# Mutating a minibinder against an anaerobic ribonucleotide reductase activator

The target is a bacterial anaerobic ribonucleoside-triphosphate reductase-activating protein, or possibly one domain of it. The site considered here is built mainly from strands and loops, and mixes hydrophobic side chains, glycines and charged groups.

Target sequence: MVRIVEGTSVDGPGLRTSVYFAGCRHRCPGCHNEQTWDFSAGSDMTVEEVMAVVRYNDFPVTFSGGDPMYSADAILPLARALVADGYGIWCYTGFTYEEIEQHGTEAQRELLGLVDVLVDGPYVASLRSIDLRFRGSSNQRLIDVKATLRSSIIRSWE

Starting sequence of the 71-residue minibinder: NDLLDGLDEEFFELIDRHGQDSPEFIAALDRRYAEFRARLAGSGLSEQEIKERWAAAMMERAREWKARRAQ

Co-folded model of the target and the binder:
């Protein structure tokens, strides 16, 4: 894990605790988080240590950094603890919802099911717009995961 | 810093009045961030640097809000 940002408003609506995970193999040109691509970046924190930070601030949680889906096995205990305590989770990924649902590992699919909103898709610099809320390029989607699972049709958040 | 002028009063009033999860507070943060970003557009800062400066300012205020509630 690279870092925790306690009280950001730019990685999802309102004040959020953002947890940045190490590791990404997408290597999107122009990515804003290149420093997190190395899987050895950051430091190890226990689930208990992260939960202490989250509970102190009592804000909803965002998973970002490199790509959390590359570390789904390691993240699942934290995601389960967050949901058990009633915290909402937004997750940023370079994978698409369909890739995870249809071809993802068991851990990736379980993590997907714990997330409220998935911001999916790789960053594409030619599709960048300063007017986009909570995503870097227009190909990325803000997916309401619960609504999508209920309807079996991709449902946009907002 | 003129970029953040008036933010403290607006932040604390709205979060106390409406709550941290309220649409009113969320909309206010989004508006103020858009203004902050626009004011820095010609500064030479990257998008990430602007985002990080905003996050630091918000973290500082969130910590102060929490401290006020503890008193």
């Amino acid at each position: 894990m690279v870092r925790i940002v306690e009280g950001t408003s730019v990685d999802g609506p309102g004040l959020r605790t953002s947890v940045y995970f190490a590791g990404c193999r997408h290597r999107c040109p122009g990515c804003h988080n290149e420093q997190t691509w190395d899987f050895s970046a950051g430091s190890d924190m226990t689930v208990e240590e992260v939960m202490a930070v989250v509970r102190y601030n009592d804000f909803p949680v965002t998973f970002s950094g490199g790509d959390p889906m590359y570390s789904a096995d390691a993240i699942l205990p934290l995601a389960r603890a967050l949901v058990a305590d009633g915290y909402g989770i937004w997750c940023y990924t370079g994978f698409t919802y369909e890739e995870i649902e249809q071809h993802g590992t068991e851990a990736q699919r379980e993590l997907l099911g714990l997330v409220d909103v998935l911001v999916d898709g790789p960053y594409v610099a030619s599709l960048r717009s300063i007017d986009l809320r909570f995503r870097g390029s227009s190909n990325q989607r803000l997916i309401d995961v619960k609504a999508t699972l209920r309807s079996s049709i991709i449902r946009s958040w907002e | 810093n003129d970029l953040l002028d008036g933010l403290d009063e607006e932040f604390f009033e709205l979060i106390d009045r409406h709550g941290q999860d309220s649409p009113e507070f969320i909309a206010a943060l989004d508006r103020r961030y858009a203004e902050f970003r626009a004011r820095l557009a010609g500064s030479g800062l990257s998008e990430q640097e602007i985002k990080e400066r905003w996050a630091a300012a918000m973290m500082e205020r969130a910590r102060e809000w929490k401290a006020r509630r503890a008193q």

All structures and binding effects described here come from computation, not experiment. Each design adds mutations to the parent, meaning the best design so far, and is compared with it.

## The binder's helices and the loop at Q20

In the variant carrying L29Y and A62Y, the binder's predicted hold on the target is weaker. Both mutations install a large aromatic ring, in helix 2 and helix 3 respectively. Neither this design nor the starting one can be placed reliably on the target, so no contact accounts for the loss.

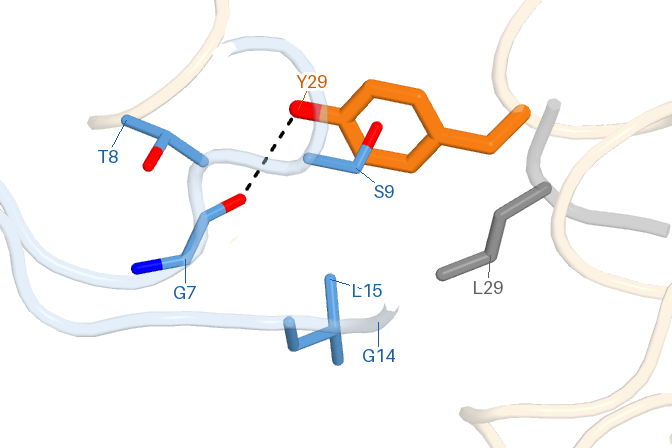
L29Y is shown with target G7, T8, S9, G14 and L15, with the old side chain gray, the new one orange and the target's residues blue. Here and below, any dashes link polar atoms that lie close in one sampled model; some don't hold up in repeat predictions, and the text doesn't count them.

Q20S with D21F is expected to lower affinity for the target. The pair shortens one polar side chain in a binder loop and replaces the neighboring acid with a hydrophobic ring. Aspartate often stabilizes turns, so the loop may suffer, but no dependable model of the complex supports that inference.

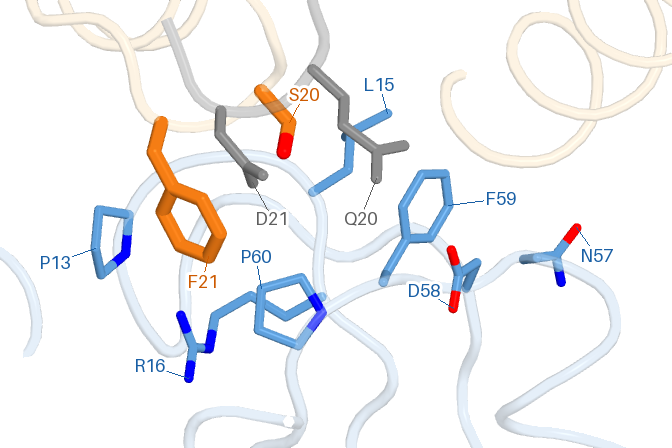
Q20S and D21F are shown with target P13, L15, R16 and N57 to P60.

I26F and Y33V render the binder less potent at binding the target, according to the prediction. Helix 2 gains a ring at position 26 and trades one at position 33 for valine, which is smaller and a poor helix former. The binding geometry remains uncertain, and the two effects cannot be separated.

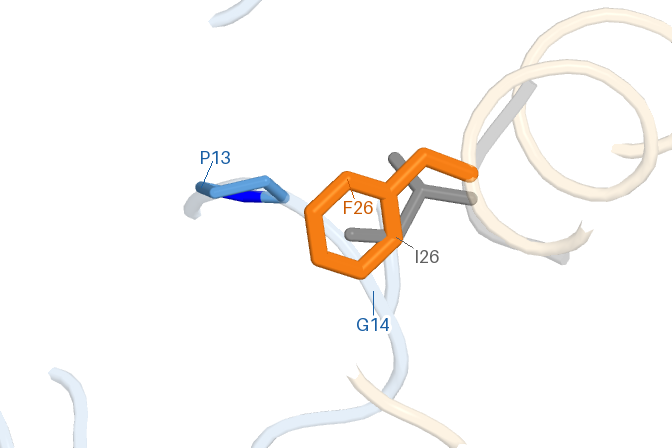
I26F is shown with target P13 and G14.

With F11R and E13A applied, binding to the target is presumably reduced. Helix 1 loses a hydrophobic ring and an acid while gaining a positive charge. This could disturb the binder's own fold, although there are no trustworthy target contacts to interpret.

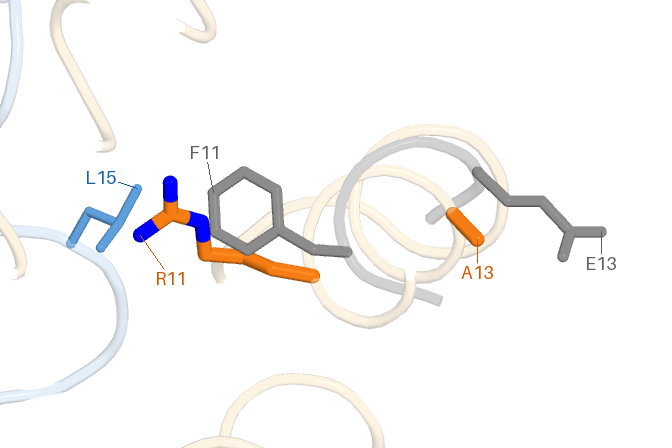
F11R and E13A are shown with target L15.

Following W54S and M59Y, modelled binding is reduced. In helix 3, a large indole gives way to a small hydroxyl side chain, and a flexible methionine to a stiffer, bulkier tyrosine. Either could cost hydrophobic fit, but the binder again finds no settled position.

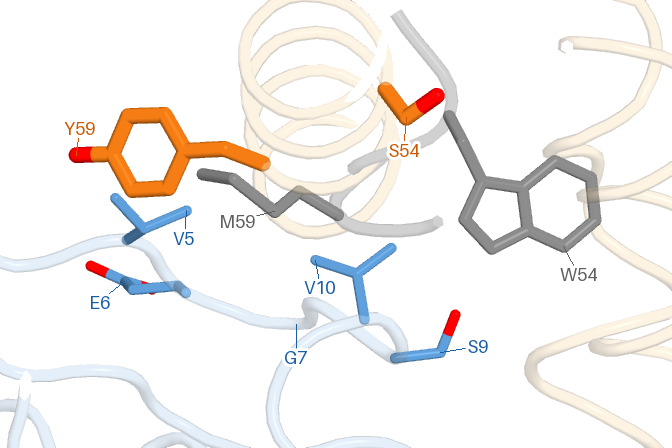
M59Y and W54S are shown with target V5, E6, G7, S9 and V10.

In the E10Q and K51M variant, the computed hold on the target is essentially unchanged. Removing a negative charge from helix 1 and a positive one from helix 3 leaves the complex undefined. The starting design remains the parent.

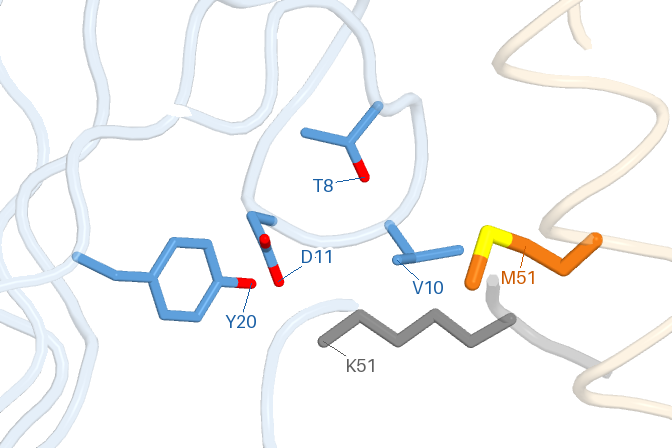
K51M is shown with target T8, V10, D11 and Y20.

Q20I in the binder is expected to leave affinity about where it was. A branched hydrophobic side chain in place of the loop's polar amide is not enough to establish a clear binding mode.

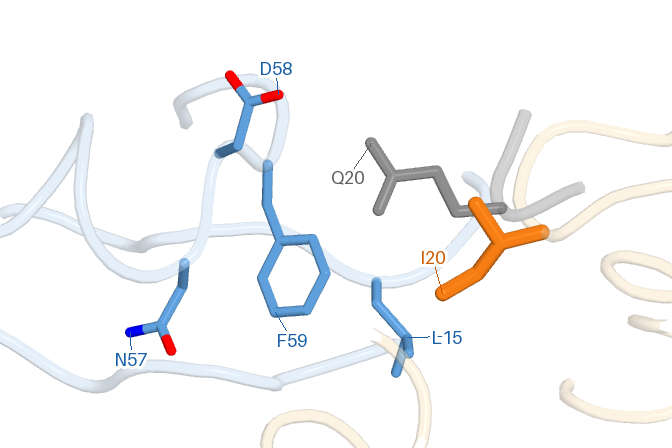
Q20I is shown with target L15, N57, D58 and F59.

F36L is predicted to render the binder neither more nor less potent at binding. Leucine keeps this helix 2 position hydrophobic, which may explain the tolerance, though the binder's placement is still unresolved.

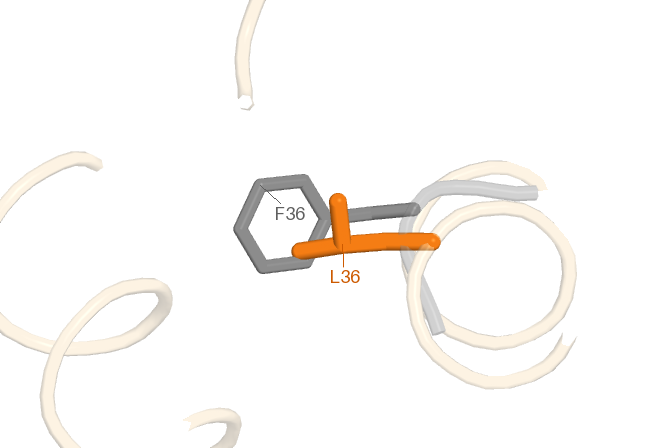
F36L is shown with no target residue near enough to draw.

With F11W and R37F applied, predicted binding is reduced. The mutations enlarge a ring in helix 1 and replace a charge with a ring in helix 2. The added aromatic surface yields no well-defined complex, so the cause of the loss stays open.

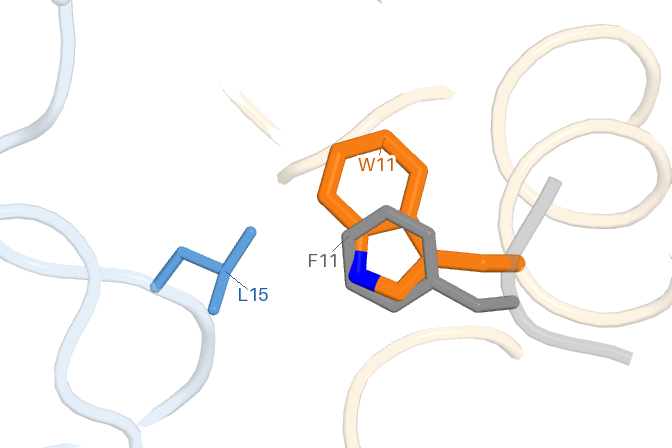
F11W is shown with target L15.

Following Y33F and M59R, computed binding is largely unaltered. Helix 2 loses a hydroxyl and helix 3 gains a positive charge. Because neither design docks convincingly, the tie says little about what these positions need in a formed interface. The parent is still the starting sequence.

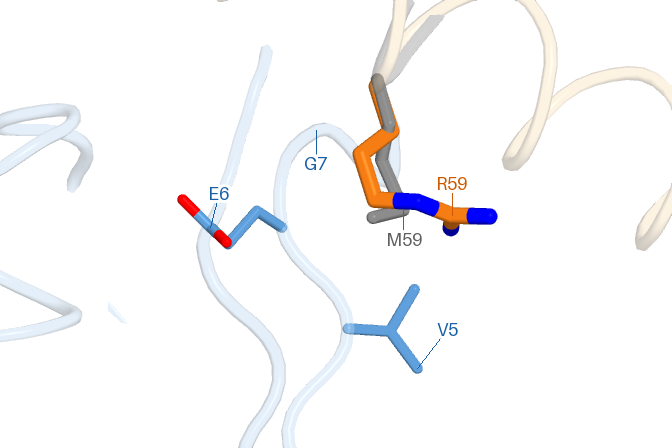
M59R is shown with target V5, E6 and G7.

## Binder positions 30 and 48

In the D30E and Q48M variant, the binder's predicted hold on the target is stronger. The complex now has a defined geometry. Binder E30, in helix 2, forms a salt bridge with target R133 and rests against both R133 and F134, while binder M48, in helix 3, lies against target Y20.

Glutamate reaches one methylene farther than aspartate, which plausibly brings its charge within range of the arginine. Methionine offers a pliable, nonpolar surface that suits an aromatic ring. Either mutation or both may be responsible, and both are carried forward in the new parent.

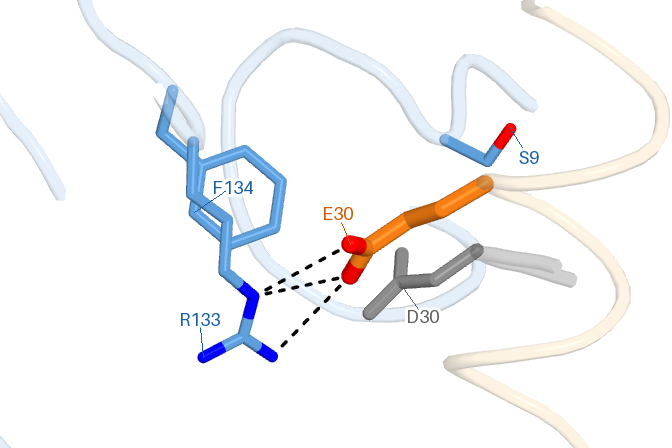
D30E is shown with target S9, R133 and F134.

S22D with M48R is expected to lower affinity for the target. In the parent, loop residue S22 makes no persistent target contact, whereas M48 meets target Y20. After the mutations, the binder loses its defined placement. Putting a charge in place of the methionine is a likely cause, although an effect of D22 on the loop cannot be excluded. Neither mutation is kept.

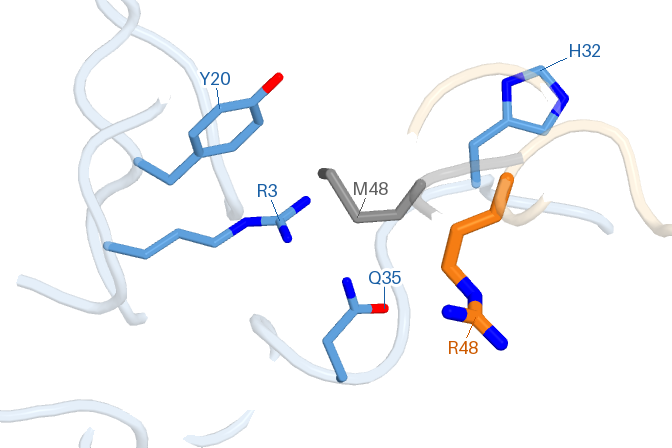
M48R is shown with target R3, Y20, H32 and Q35.

## Helix 3 near target L15 and F59

A62L and E64A render the binder far more potent at binding the target in the prediction. Binder A62 only grazes target L15 and F59, whereas L62 sits against F59. Position 64 has no lasting target contact as either glutamate or alanine. The interface also shifts elsewhere: binder K51 moves from target V10 to T8 and D11, binder M58 leaves target L15, and binder M59 leaves target N57.

Leucine probably fills space beside the aromatic ring that alanine cannot reach, while A64 may help by favoring the helix. Their shares of the gain are not isolated, and the double mutant becomes the parent.

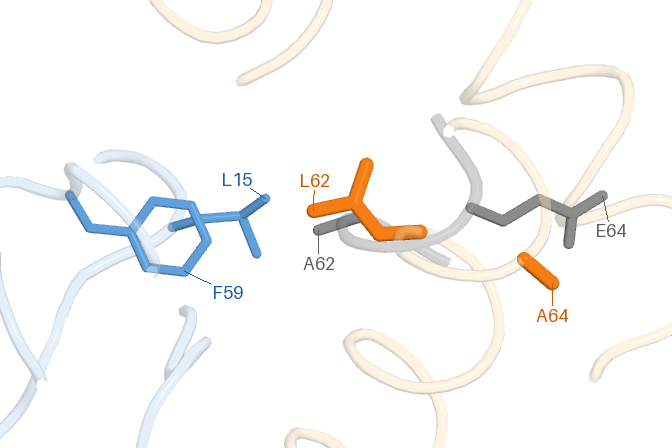
A62L and E64A are shown with target L15 and F59.

With A57G applied, binding to the target is presumably enhanced. Neither alanine nor glycine at this helix 3 position engages the target steadily, but the adjacent binder residue M58 regains its contact with target L15. Glycine usually destabilizes a helix, so the benefit may be indirect, perhaps a little flexibility that lets M58 settle. G57 is retained in the new parent.

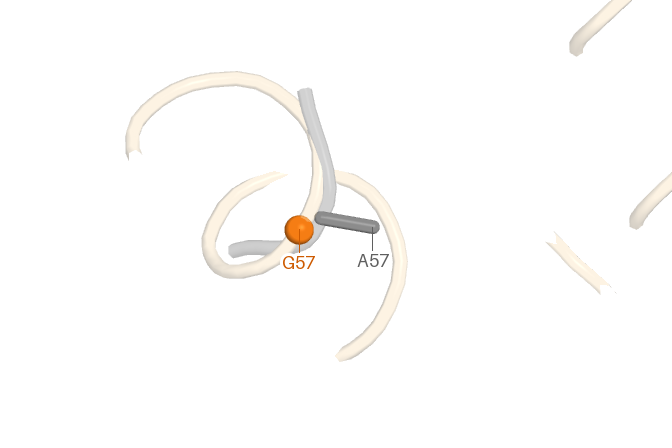
A57G is shown with no target residue close enough to appear.

Following E30D and L62A, modelled binding is sharply reduced. Both mutations restore starting residues. In the parent, E30 pairs with target R133 and touches F134, and L62 covers target F59. With the shorter side chains, the binder no longer docks reliably, even though M48 is present. Charge is conserved, which suggests that side-chain reach matters at one or both positions. The parent stands.

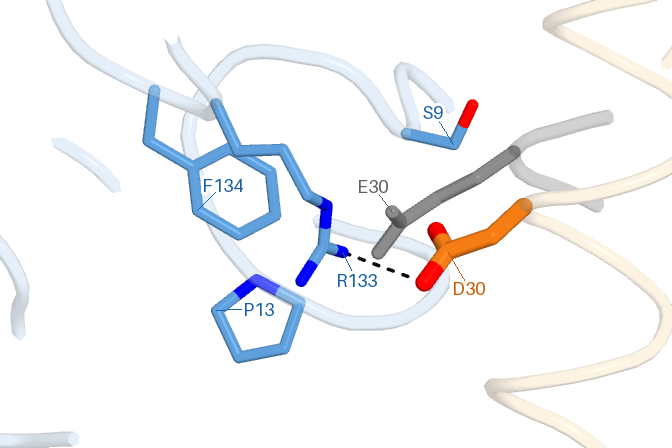
E30D is shown with target S9, P13, R133 and F134.

## Helix 3 and the target strand from V5 to T8

In the E47D variant, the predicted hold on the target is about the same. This also shortens a glutamate to aspartate, but at a helix 3 position where neither acid has a steady target partner. Length probably matters little when there is nothing to reach, and the parent keeps E47.

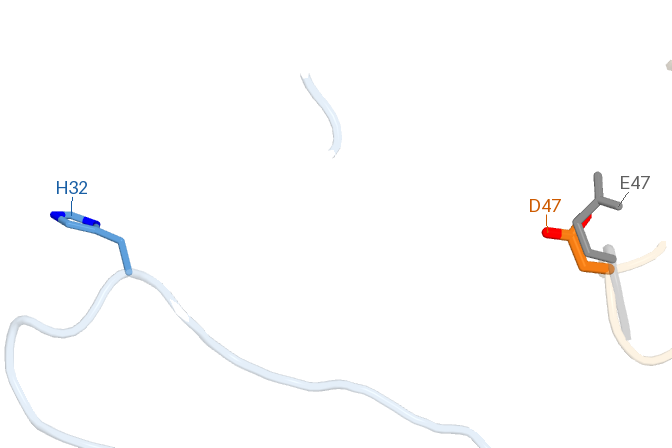
E47D is shown with target H32.

R63S in the binder is expected to leave affinity essentially intact. Binder R63 forms a salt bridge with target E6 and leans on target Y56, and serine preserves neither interaction. The contacts therefore do not explain the tie. One possibility is that the ion pair barely repays the cost of desolvating and ordering a long side chain. The parent keeps R63.

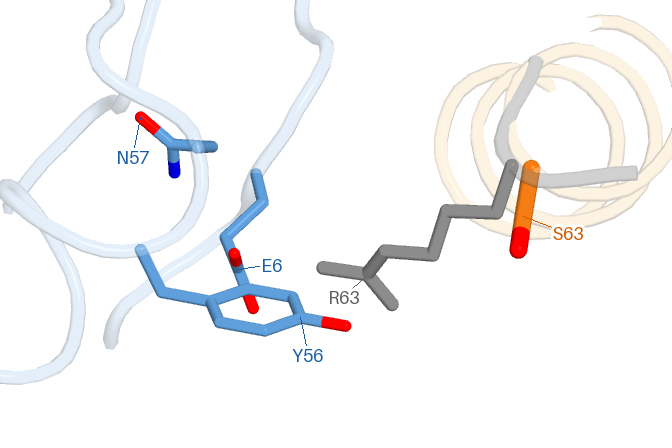
R63S is shown with target E6, Y56 and N57.

A55R is predicted to render the binder far less potent at binding the target. Binder A55 makes only glancing contact with target V5, E6, G7 and T8. The arginine presses against V5, G7 and T8 and hydrogen-bonds to the backbone of E6. Binder Q20 also gains a hydrogen bond to the backbone of target D58 and a contact with target F59.

Meanwhile, binder E30 loses target F134, binder M48 loses target Y20, and the salt bridge from binder K51 to target D11 breaks. The bulky residue appears to lever the binder out of position where its helix runs close to the strand, and the new contacts do not compensate. The mutation is dropped.

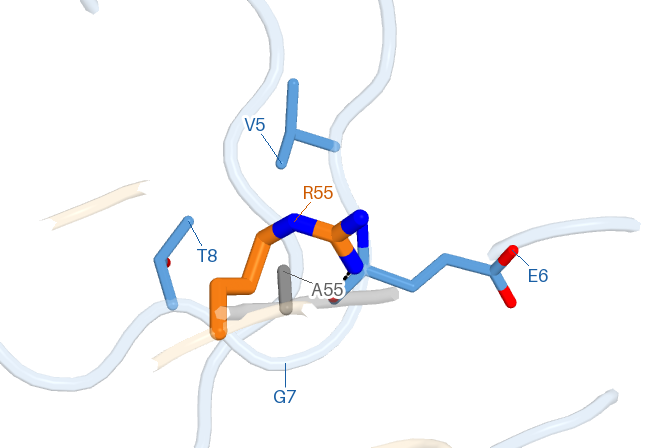
A55R is shown with target V5, E6, G7 and T8.

## The complete interface

The best design overall carries D30E, Q48M, A57G, A62L and E64A. It is predicted to bind far better than the starting design, and its interface is modelled with confidence.

Final sequence: NDLLDGLDEEFFELIDRHGQDSPEFIAALERRYAEFRARLAGSGLSEMEIKERWAAGMMERLRAWKARRAQ

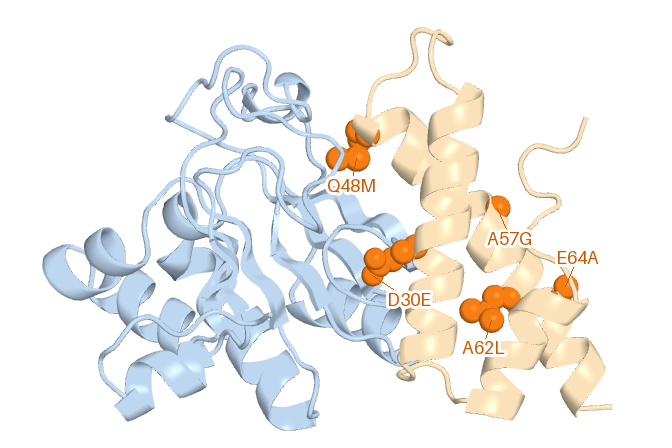
The final complex is shown with the target pale blue, the binder pale orange and the side chains that differ from the start as orange spheres.

Helices 2 and 3 carry the modelled interface. Binder F25, I26, L29, Y33, W54 and M58 together cover target S9, V10 and P13 to L15, with W54 hydrogen-bonding to S9. Binder M59 lies over target E6, G7 and F59, and binder K51 and E52 pair with target D11 and R3, respectively. None of these binder residues is mutated alone, so their roles rest mainly on the structure. Binder R37 sits near the like-charged target R128, a possible liability.

The predictions favor a largely hydrophobic binder face with a long acid at position 30 for target R133, a flexible nonpolar side chain at 48 for target Y20, and a leucine-sized one at 62 for target F59, although each of these preferences comes from paired mutations. They also favor a small residue at 55 and, in this scaffold, glycine at 57, while tolerating aspartate at 47 and serine at 63. They disfavor shortening positions 30 and 62 together, probably a positive charge at 48, and a bulky arginine at 55 against the target strand.